# Side-chain substitutions in a minibinder for a Streptomyces restriction endonuclease

The target was a restriction endonuclease from Streptomyces, or possibly one domain of it.

Target sequence: MTRIPQQIIREAIMAKWAEEIGPEAARVKALSDLQAGAVPPWQQKEISLTSYLVRKRLRDELPEPEKEGGRLYVLGFQGLRAVVKVGSTAAPERQFEKYETQARNLGYALVDGWVSAPVGTRSEAYRLEAMVLTNLHLFLNGHIDGGRIFEWFHGHDFEQIRQLVENPTELLHLTLERALARRSSRLTHLGAAAAAPLGTAIR

Starting minibinder sequence: MLEKIKELSKDYSKENVEELLKYAEEMLKNPKKYSKEELEDVLSILNEVLLNGVDDDMELNKKIKKVVKKFYIAIMSGR

The predicted pose of the binder on its target:
């Protein structure tokens, strides 16, 4: 099948919106649809504007901006699909600019973000990041495709991941509950005559 | 291996964590030898190590993260 040229697709989208809601509202809608990933990657100018506004908000709303230290962060990107990055940094402004540039080169807009207050030294933040990433994968393992790129979560909801990263104690609790539920289900089967050693029995 | 890992996890000294990681890495040489539950138990212990901390040793924490990632992959690769 011959692919429809991107320019024709863009022109059709803009014409439809301009007819329905007027040209300025159509421009606003196109920016909103880019944020949602509905706009083709060739609209790089709109990607740059969206990403700039998010980075500006993250800079302007940085918690305890005068304090040095490592921070946790979550960045939401949108292109053909949603991608969420979880990480840590002592230099959030430089770090977010770096990832925004990489994402833009791949046709992804930075559409959301969150950054913590300093959680400790850079090393302590790295340790907390490792713990959070481990438990995110354990808790979200029903969303299987995300585990191959450890710091990146494909197809997952930004707000869900952000809330878990912001609340590490709750994340640990949810992970423990899931592990106990899994083990309880397996223990129910022990009376059905598995010969496996007790204590660690899995069929 | 799991019993030695459990013993070493009672005290989060740098030496105990380093030795614990050696046993964990040995398990990863043939993860099919162990049940998913046994692999999850080790991953849970590594979580406790990360939570309680070997203080400011960035290199050790990087190694722990790498081992954690390998255990996660081993647990999931059987699906």
């Amino acid at each position: 099948m011959t692919r429809i040229p991107q320019q024709i697709i863009r022109e059709a989208i803009m014409a439809k919106w301009a007819e329905e809601i007027g040209p300025e509202a159509a421009r606003v809608k196109a920016l909103s649809d880019l944020q949602a990933g509905a706009v083709p990657p060739w609209q790089q100018k709109e990607i740059s504007l969206t990403s700039y506004l998010v980075r500006k908000r993250l800079r302007d709303e940085l918690p305890e901006p005068e304090k040095e230290g490592g921070r946790l962060y979550v960045l939401g990107f949108q292109g053909l699909r949603a991608v969420v990055k979880v990480g840590s940094t002592a230099a959030p402004e430089r770090q977010f600019e770096k990832y925004e540039t990489q994402a833009r080169n791949l046709g992804y807009a930075l559409v959301d973000g969150w950054v913590s207050a300093p959680v400790g030294t850079r090393s302590e933040a790295y340790r907390l990041e490792a713990m959070v990433l481990t438990n995110l994968h354990l808790f979200l393992n029903g969303h299987i495709d995300g585990g191959r790129i450890f710091e990146w979560f494909h197809g997952h909801d930004f707000e869900q991941i952000r809330q878990l990263v912001e609340n590490p104690t709750e994340l640990l609790h949810l992970t423990l509950e899931r592990a106990l539920a899994r083990r309880s289900s397996r223990l129910t089967h022990l009376g059905a005559a598995a010969a496996a050693p007790l204590g660690t029995a899995i069929r | 291996m799991l019993e030695k890992i459990k013993e070493l996890s009672k005290d989060y000294s740098k030496e105990n964590v380093e030795e614990l990681l050696k046993y964990a890495e040995e398990m990863l040489k043939n993860p099919k030898k162990y049940s998913k539950e046994e692999l999850e138990d080790v991953l849970s212990i590594l979580n406790e190590v990360l939570l309680n901390g070997v203080d400011d040793d960035m290199e050790l924490n990087k190694k722990i993260k790498k081992v954690v990632k390998k255990f996660y992959i081993a647990i999931m690769s059987g699906r």

All structures and binding outcomes described here were computed rather than measured.

1. The first trial made the substitution K62R in the starting design, where binder Lys62 rested against target Tyr126. The substitution was predicted to leave binding about the same. Arg62 kept the contact, probably because both residues offer a long aliphatic stem to the aromatic ring. The starting design remained the current lead.

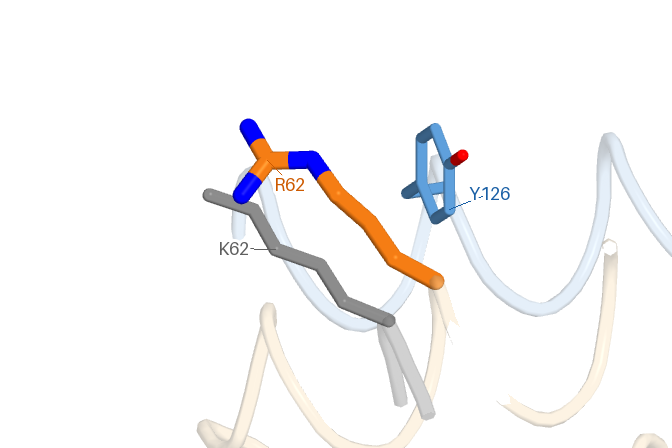
K62R beside target Tyr126, with the old side chain in gray, the new one in orange and the target in blue. The close-ups each come from a single predicted structure, whose polar contacts are dashed; the discussion ignores those that don't recur across predictions.

2. E38D and L43W were introduced together. Binder Glu38 had no consistent contact with the target, whereas Leu43 packed against target Thr134 and Leu138. Compared with the current lead, the predicted outcome was a loss. The variant could not be placed reliably on the target, so its contacts were uncertain. A bulky indole may not have fitted the space that leucine occupied, although E38D could also have contributed. Both were discarded.

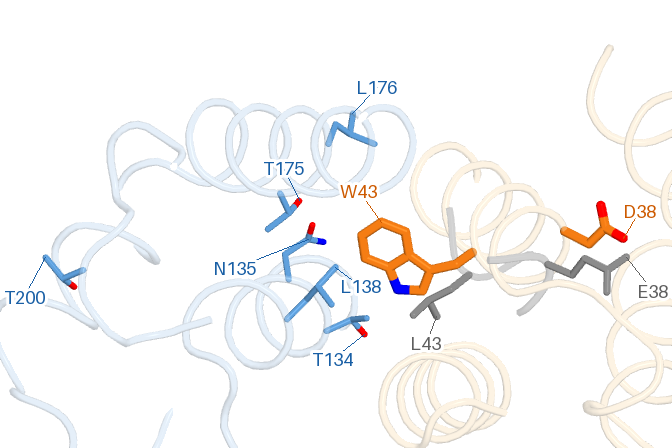
L43W and E38D, shown with target Thr134, Asn135 and Leu138.

3. This trial combined N47S and L50M. Binder Asn47 hydrogen-bonded to target Asn135, while Leu50 lay against target Ala130 and Met131 and bonded to Arg127 through a backbone hydrogen bond. The variant was expected to bind more strongly than the current lead. Ser47 kept the bond to Asn135 and also touched target Leu172, and Met50 added packing against Arg127. The binder shifted, bringing its Glu48 onto target Leu172 and its Leu51 onto Met131 and Thr169, at the cost of the backbone bond between Leu51 and Arg127. A smaller side chain at 47 and a more flexible one at 50 may together have let the helix settle against this largely nonpolar surface. Both were carried forward.

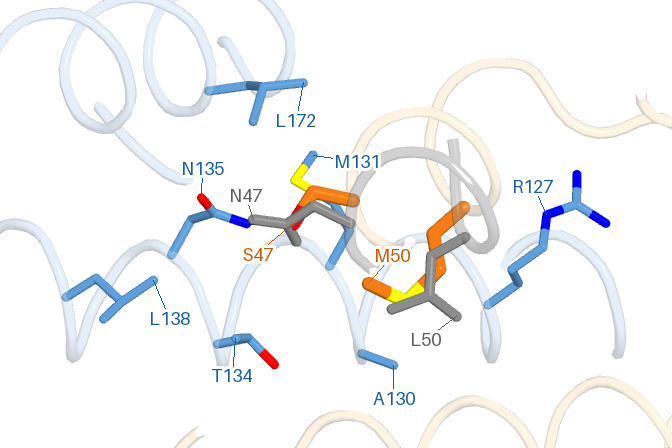
L50M and N47S among target Arg127, Ala130, Met131, Asn135 and Leu172.

4. S44F replaced a binder serine that only grazed target Leu176. According to the prediction, the mutant should bind more avidly than the current lead. Phe44 reached target Leu138, Leu172, Thr175, Leu176 and Ala179. The ring probably covered a hydrophobic patch that serine was too small and polar to use. Because this substitution was made alone, the gain could be assigned to it, and it joined the lead.

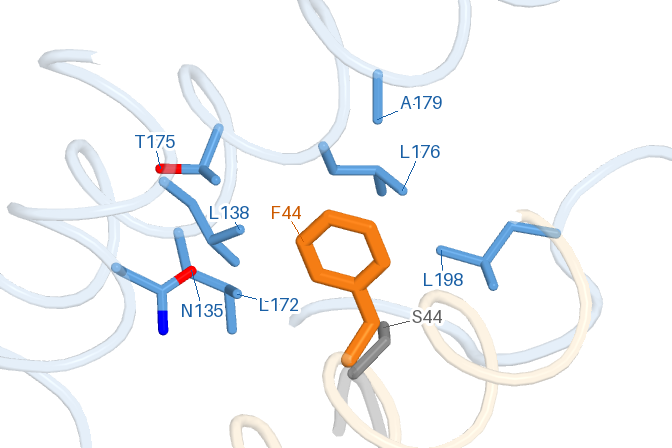
S44F with target Leu138, Leu172, Thr175, Leu176 and Ala179.

5. E37D, V68S and I73F came next. Binder Glu37 formed a salt bridge with target Arg186 and met Arg183 through packing and a backbone hydrogen bond. Binder Val68 packed against target Thr134, and Ile73 lightly brushed target Ile144. The combination improved predicted binding. Asp37 kept the earlier contacts and added a salt bridge to Arg183, while Ser68 largely withdrew from Thr134. Phe73 packed against target Phe150, and binder Tyr72 moved from Ile144 to Phe150. Better charge pairing or the new aromatic cluster could have explained the gain, but their effects were not separated. All three entered the lead.

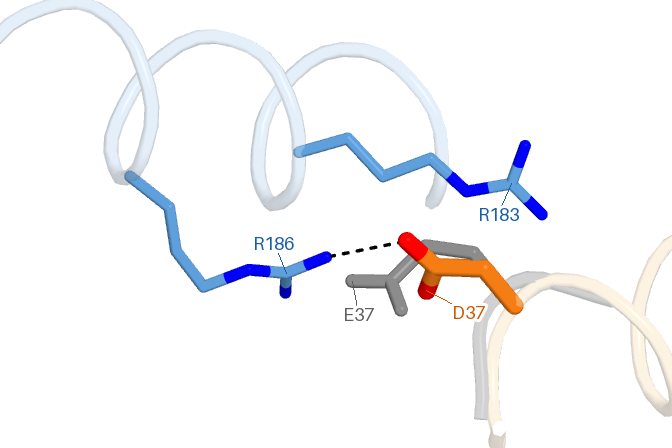
E37D beside target Arg183 and Arg186.

6. D41N was paired with F44P. Binder Asp41 formed a salt bridge with target Arg183, and Phe44 covered target Leu172, Thr175, Leu176 and Ala179. The predicted outcome, relative to the current lead, was a large loss. Asn41 made only a hydrogen bond to Arg183, and Pro44 retained only Leu176. Binder Asp37 also lost its backbone bond to Arg183, although Glu40 gained a salt bridge to target Arg186 and Glu48 touched Leu172. Losing both the ring and a charge probably did the damage, and proline, which lacks a backbone NH, may have distorted the helix. Neither was kept.

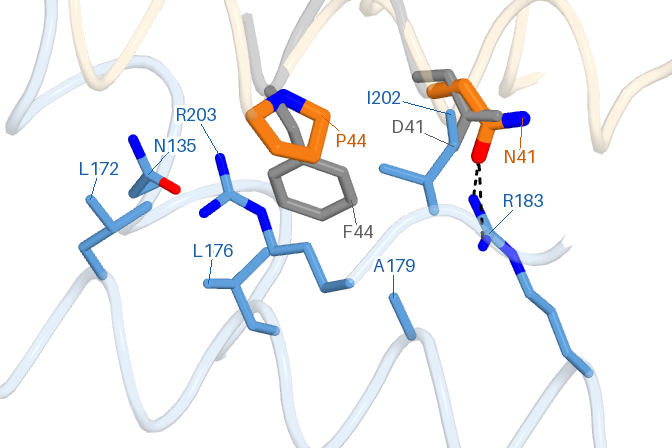
F44P and D41N near target Leu172, Leu176, Ala179 and Arg183.

7. This trial introduced E40L, D55E and D56Y. Binder Glu40 formed salt bridges with target Arg182 and Arg183. In the binder's loop, Asp55 had a backbone hydrogen bond with target Arg127, and Asp56 packed against and hydrogen-bonded to target Thr121. The variant was predicted to bind about as strongly as the current lead. Leu40 packed against target Leu138, Tyr56 lay against Arg127, and Glu55 approached the like-charged target Glu124. Binder Val54 and Asn61 gained hydrogen bonds to Arg127. New contacts may have offset the lost ones, and the lead was unchanged.

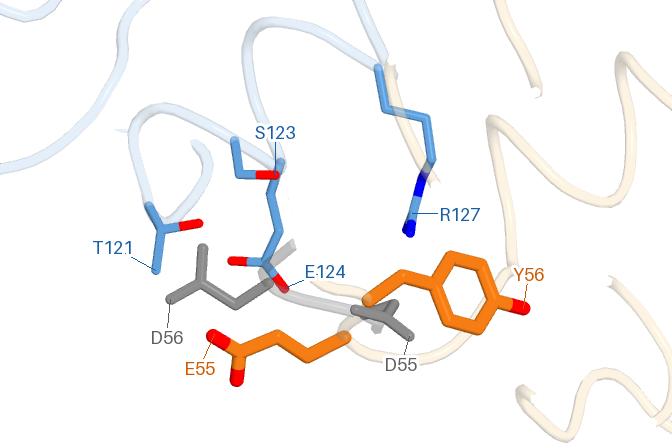
D56Y and D55E with target Thr121, Ser123, Glu124 and Arg127.

8. S47M and Y72F were tested together. Binder Ser47 hydrogen-bonded to target Asn135 and touched Leu172, while Tyr72 packed against target His137, Leu138 and Phe150. In the model, the mutant bound less avidly than the current lead. Phe72 kept the same partners. Met47 spread across target Met131, Thr134, Asn135, Leu138 and Leu172 but made no hydrogen bond. Elsewhere, binder Leu43 lost contact with Leu138, and Phe73 with Phe150. The longer side chain at 47 may have crowded the interface, although the missing tyrosine hydroxyl could also have mattered. The pair was dropped.

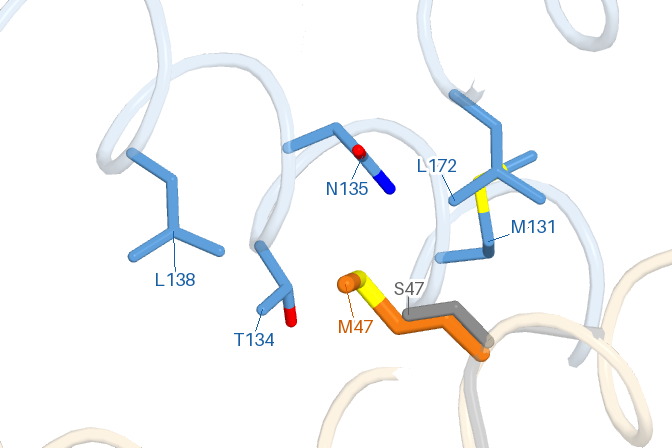
S47M with target Met131, Thr134, Asn135, Leu138 and Leu172.

9. F44N and S47E altered the binder ring that covered the patch around target Leu176 and the serine that bonded to target Asn135. Together they severely impaired predicted binding, and no dependable bound arrangement emerged. A plausible reading was that asparagine could not replace the ring's hydrophobic surface, while glutamate put a larger, charged group into tight, largely nonpolar surroundings. The current lead stood.

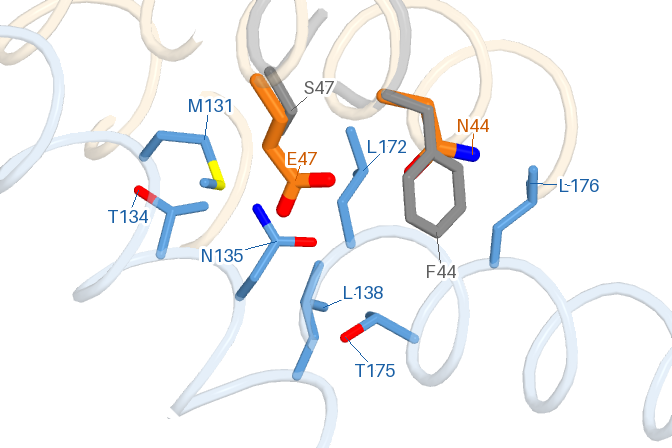
F44N and S47E, laid onto the earlier design's pose, near target Asn135, Leu172, Thr175 and Leu176.

10. This trial combined L46I, E59K and N61H. Binder Leu46 and Glu59 had no lasting target contacts. Asn61 hydrogen-bonded to target Ser123, including its backbone, and packed against Arg127. Against the current lead, the computed outcome was a wash. Ile46 and Lys59 still made no consistent contact. His61 preserved the asparagine's interactions and added packing against Ser123, while binder Tyr72 regained target Ile144. Histidine can both donate and accept hydrogen bonds, which probably let it stand in for asparagine. None of the substitutions was adopted here.

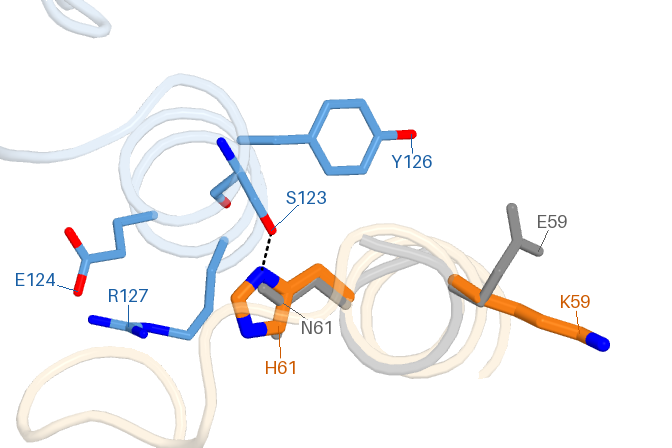
N61H and E59K with target Ser123, Glu124, Tyr126 and Arg127.

11. E40G and D57E changed binder Glu40, which paired with target Arg182 and Arg183, and Asp57, which just reached target Ser123. The variant was expected to bind less strongly than the current lead. Gly40 made no regular contact, Glu57 remained peripheral, and binder Asp56 lost its hydrogen bond to target Thr121. The variant containing Leu40 had given up the same salt bridges without a net penalty, so their loss was an incomplete explanation. Glycine offered no replacement packing and may also have loosened the helix. Both substitutions were set aside.

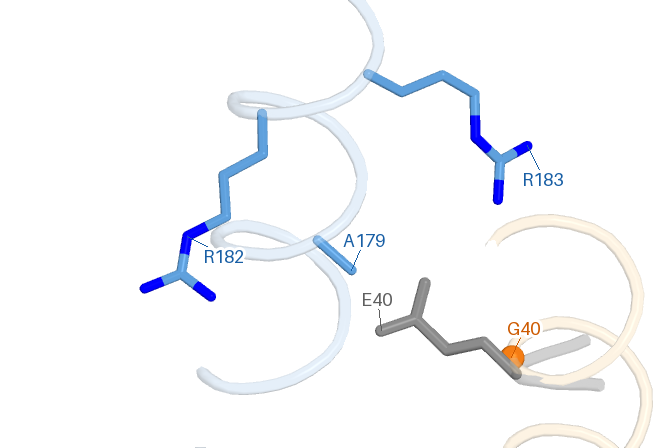
E40G near target Ala179, Arg182 and Arg183.

12. N61H was tried with V49I and I64L. Binder Asn61 engaged target Ser123 and Arg127, Val49 skimmed Arg127, and Ile64 had no persistent target contact. By the prediction, this mutant should bind more avidly than the current lead. His61 kept the hydrogen bonds and packed against target Ser123, Glu124 and Arg127, while Ile49 and Leu64 stayed as remote as their predecessors. Binder Glu48 gained contact with target Leu172, and Asp56 with Glu124. Binder Gly53 and Asp55 lost backbone bonds to Arg127, and Met58 left target Arg122. The contacts did not clearly explain the gain, and N61H had brought no net benefit in trial 10. Altered packing within the binder may have helped. All three were carried forward.

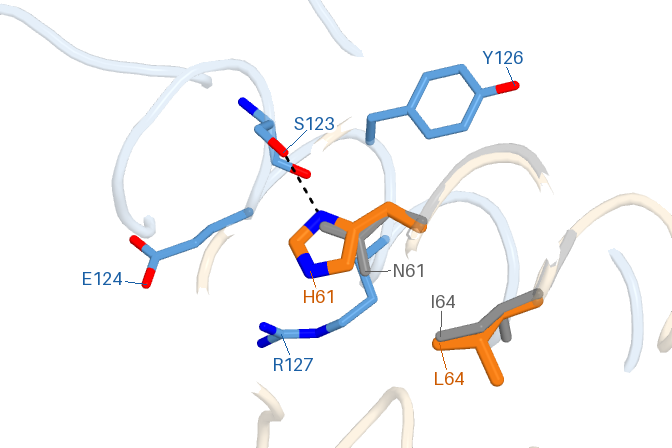
N61H and I64L with target Ser123, Glu124, Tyr126 and Arg127.

13. D37N, S47P and V54I were introduced together. Binder Asp37 formed salt bridges with target Arg182, Arg183 and Arg186, Ser47 bonded to target Asn135, and Val54 had only glancing contact with target Arg127. The combination sharply weakened predicted binding and left the binder's placement uncertain. Neutralizing the charge facing the arginine cluster and inserting proline into the helix were both plausible causes. The lead was retained.

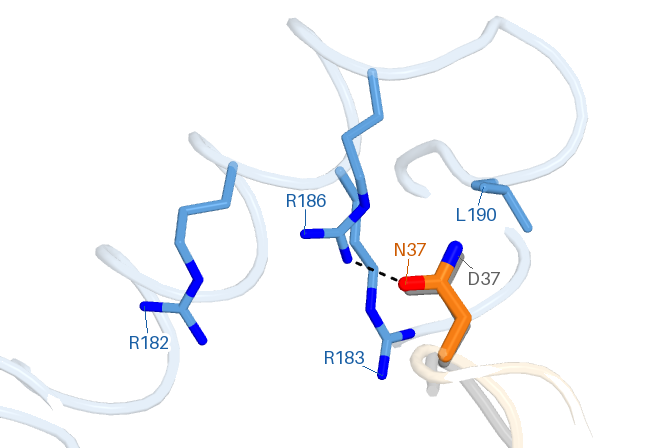
D37N with target Arg182, Arg183 and Arg186.

14. L51I was paired with Y72Q. Binder Leu51 packed against target Met131, Pro168 and Thr169, and Tyr72 against target His137, Leu138 and Phe150. The predicted outcome was a large loss relative to the current lead, with no trustworthy model of the complex. Glutamine probably could not supply the ring's flat packing surface, and β-branched isoleucine may have fitted poorly in place of leucine. Neither was kept.

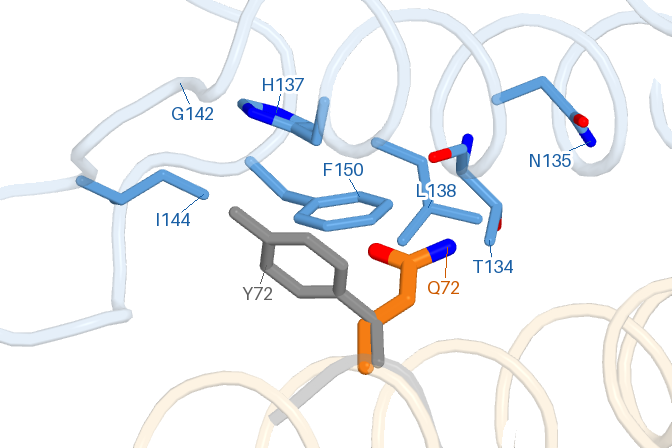
Y72Q, laid onto the earlier design's pose, near target His137, Leu138, Ile144 and Phe150.

15. M58Y replaced a binder methionine that packed against target Ser123 and Tyr126 and shared a backbone hydrogen bond with Ser123. The variant was predicted to bind about as well as the current lead. Tyr58 kept the packing but not the hydrogen bond, suggesting that this site accepted either large side chain. Methionine stayed in the lead.

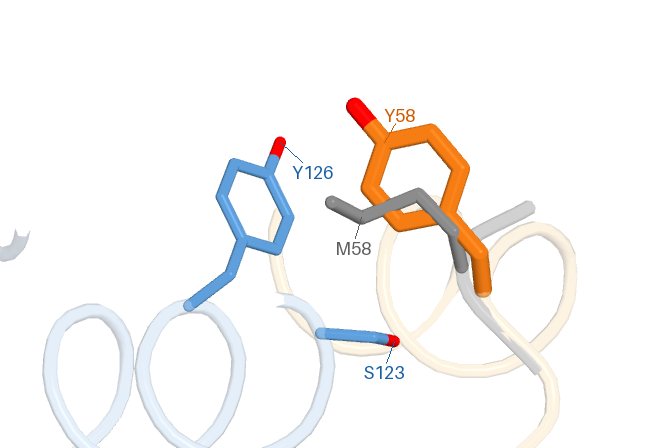
M58Y beside target Ser123 and Tyr126.

16. This trial combined D41S, L51F and D57L. Binder Asp41 formed a salt bridge with target Arg183, Leu51 rested on target Met131, Pro168 and Thr169, and Asp57 scarcely met target Ser123. The mutant was expected to bind far less avidly than the current lead. Ser41 made only a hydrogen bond to Arg183, and Leu57 remained marginal. Phe51 extended to target Leu172, while binder Ser47 and Glu48 lost that contact and His61 left target Glu124. Binder Met58 gained packing against target Arg122, and Lys65 a salt bridge to Glu129. As in trial 6, losing the charge at 41 may have been costly, and the larger ring may have displaced its neighbours. All three were discarded.

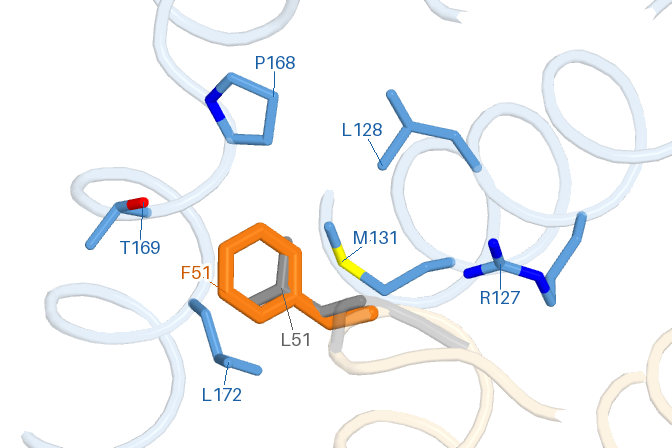
L51F with target Met131, Pro168, Thr169 and Leu172.

The best design was that of trial 12, carrying E37D, S44F, N47S, V49I, L50M, N61H, I64L, V68S and I73F. It was predicted to bind far better than the starting design, and its interface was modelled with confidence.

Final sequence: MLEKIKELSKDYSKENVEELLKYAEEMLKNPKKYSKDELEDVLFILSEIMLNGVDDDMELHKKLKKVSKKFYFAIMSGR

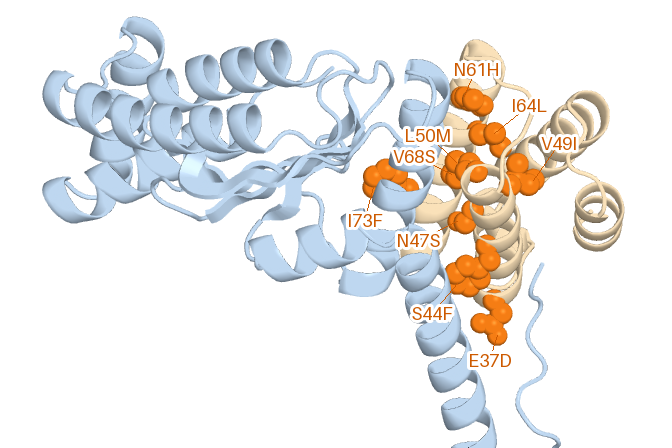
The whole final complex, with the target in pale blue, the binder in pale orange and side chains that differ from the start as orange spheres.

For this target, the predictions favored a large hydrophobic ring at binder position 44, covering target Leu172, Thr175, Leu176 and Ala179. This was the only gain traced to a single substitution, and the other preferences rested mostly on combinations. They pointed to aspartates at binder 37 and 41 facing the target's arginine cluster, a small hydrogen-bonding residue at 47 beside target Asn135, leucines at 43 and 51, and methionine at 50 over target Ala130 and Met131. On the neighbouring binder helix, they favored aromatics at 72 and 73 against target Phe150 and a hydrogen-bonding side chain at 61 beside target Ser123. Binder Lys65 retained its salt bridge to target Glu151, while positions 58 and 62 tolerated the alternatives tried against target Tyr126.

The predictions argued against proline or glycine in the helix spanning binder positions 37 to 51, neutral residues at 37 and 41, and polar replacements for the rings at 44 and 72. Variants with added bulk at 43, 47 or 51 also fared worse in the models, even where the larger side chain touched more of the target.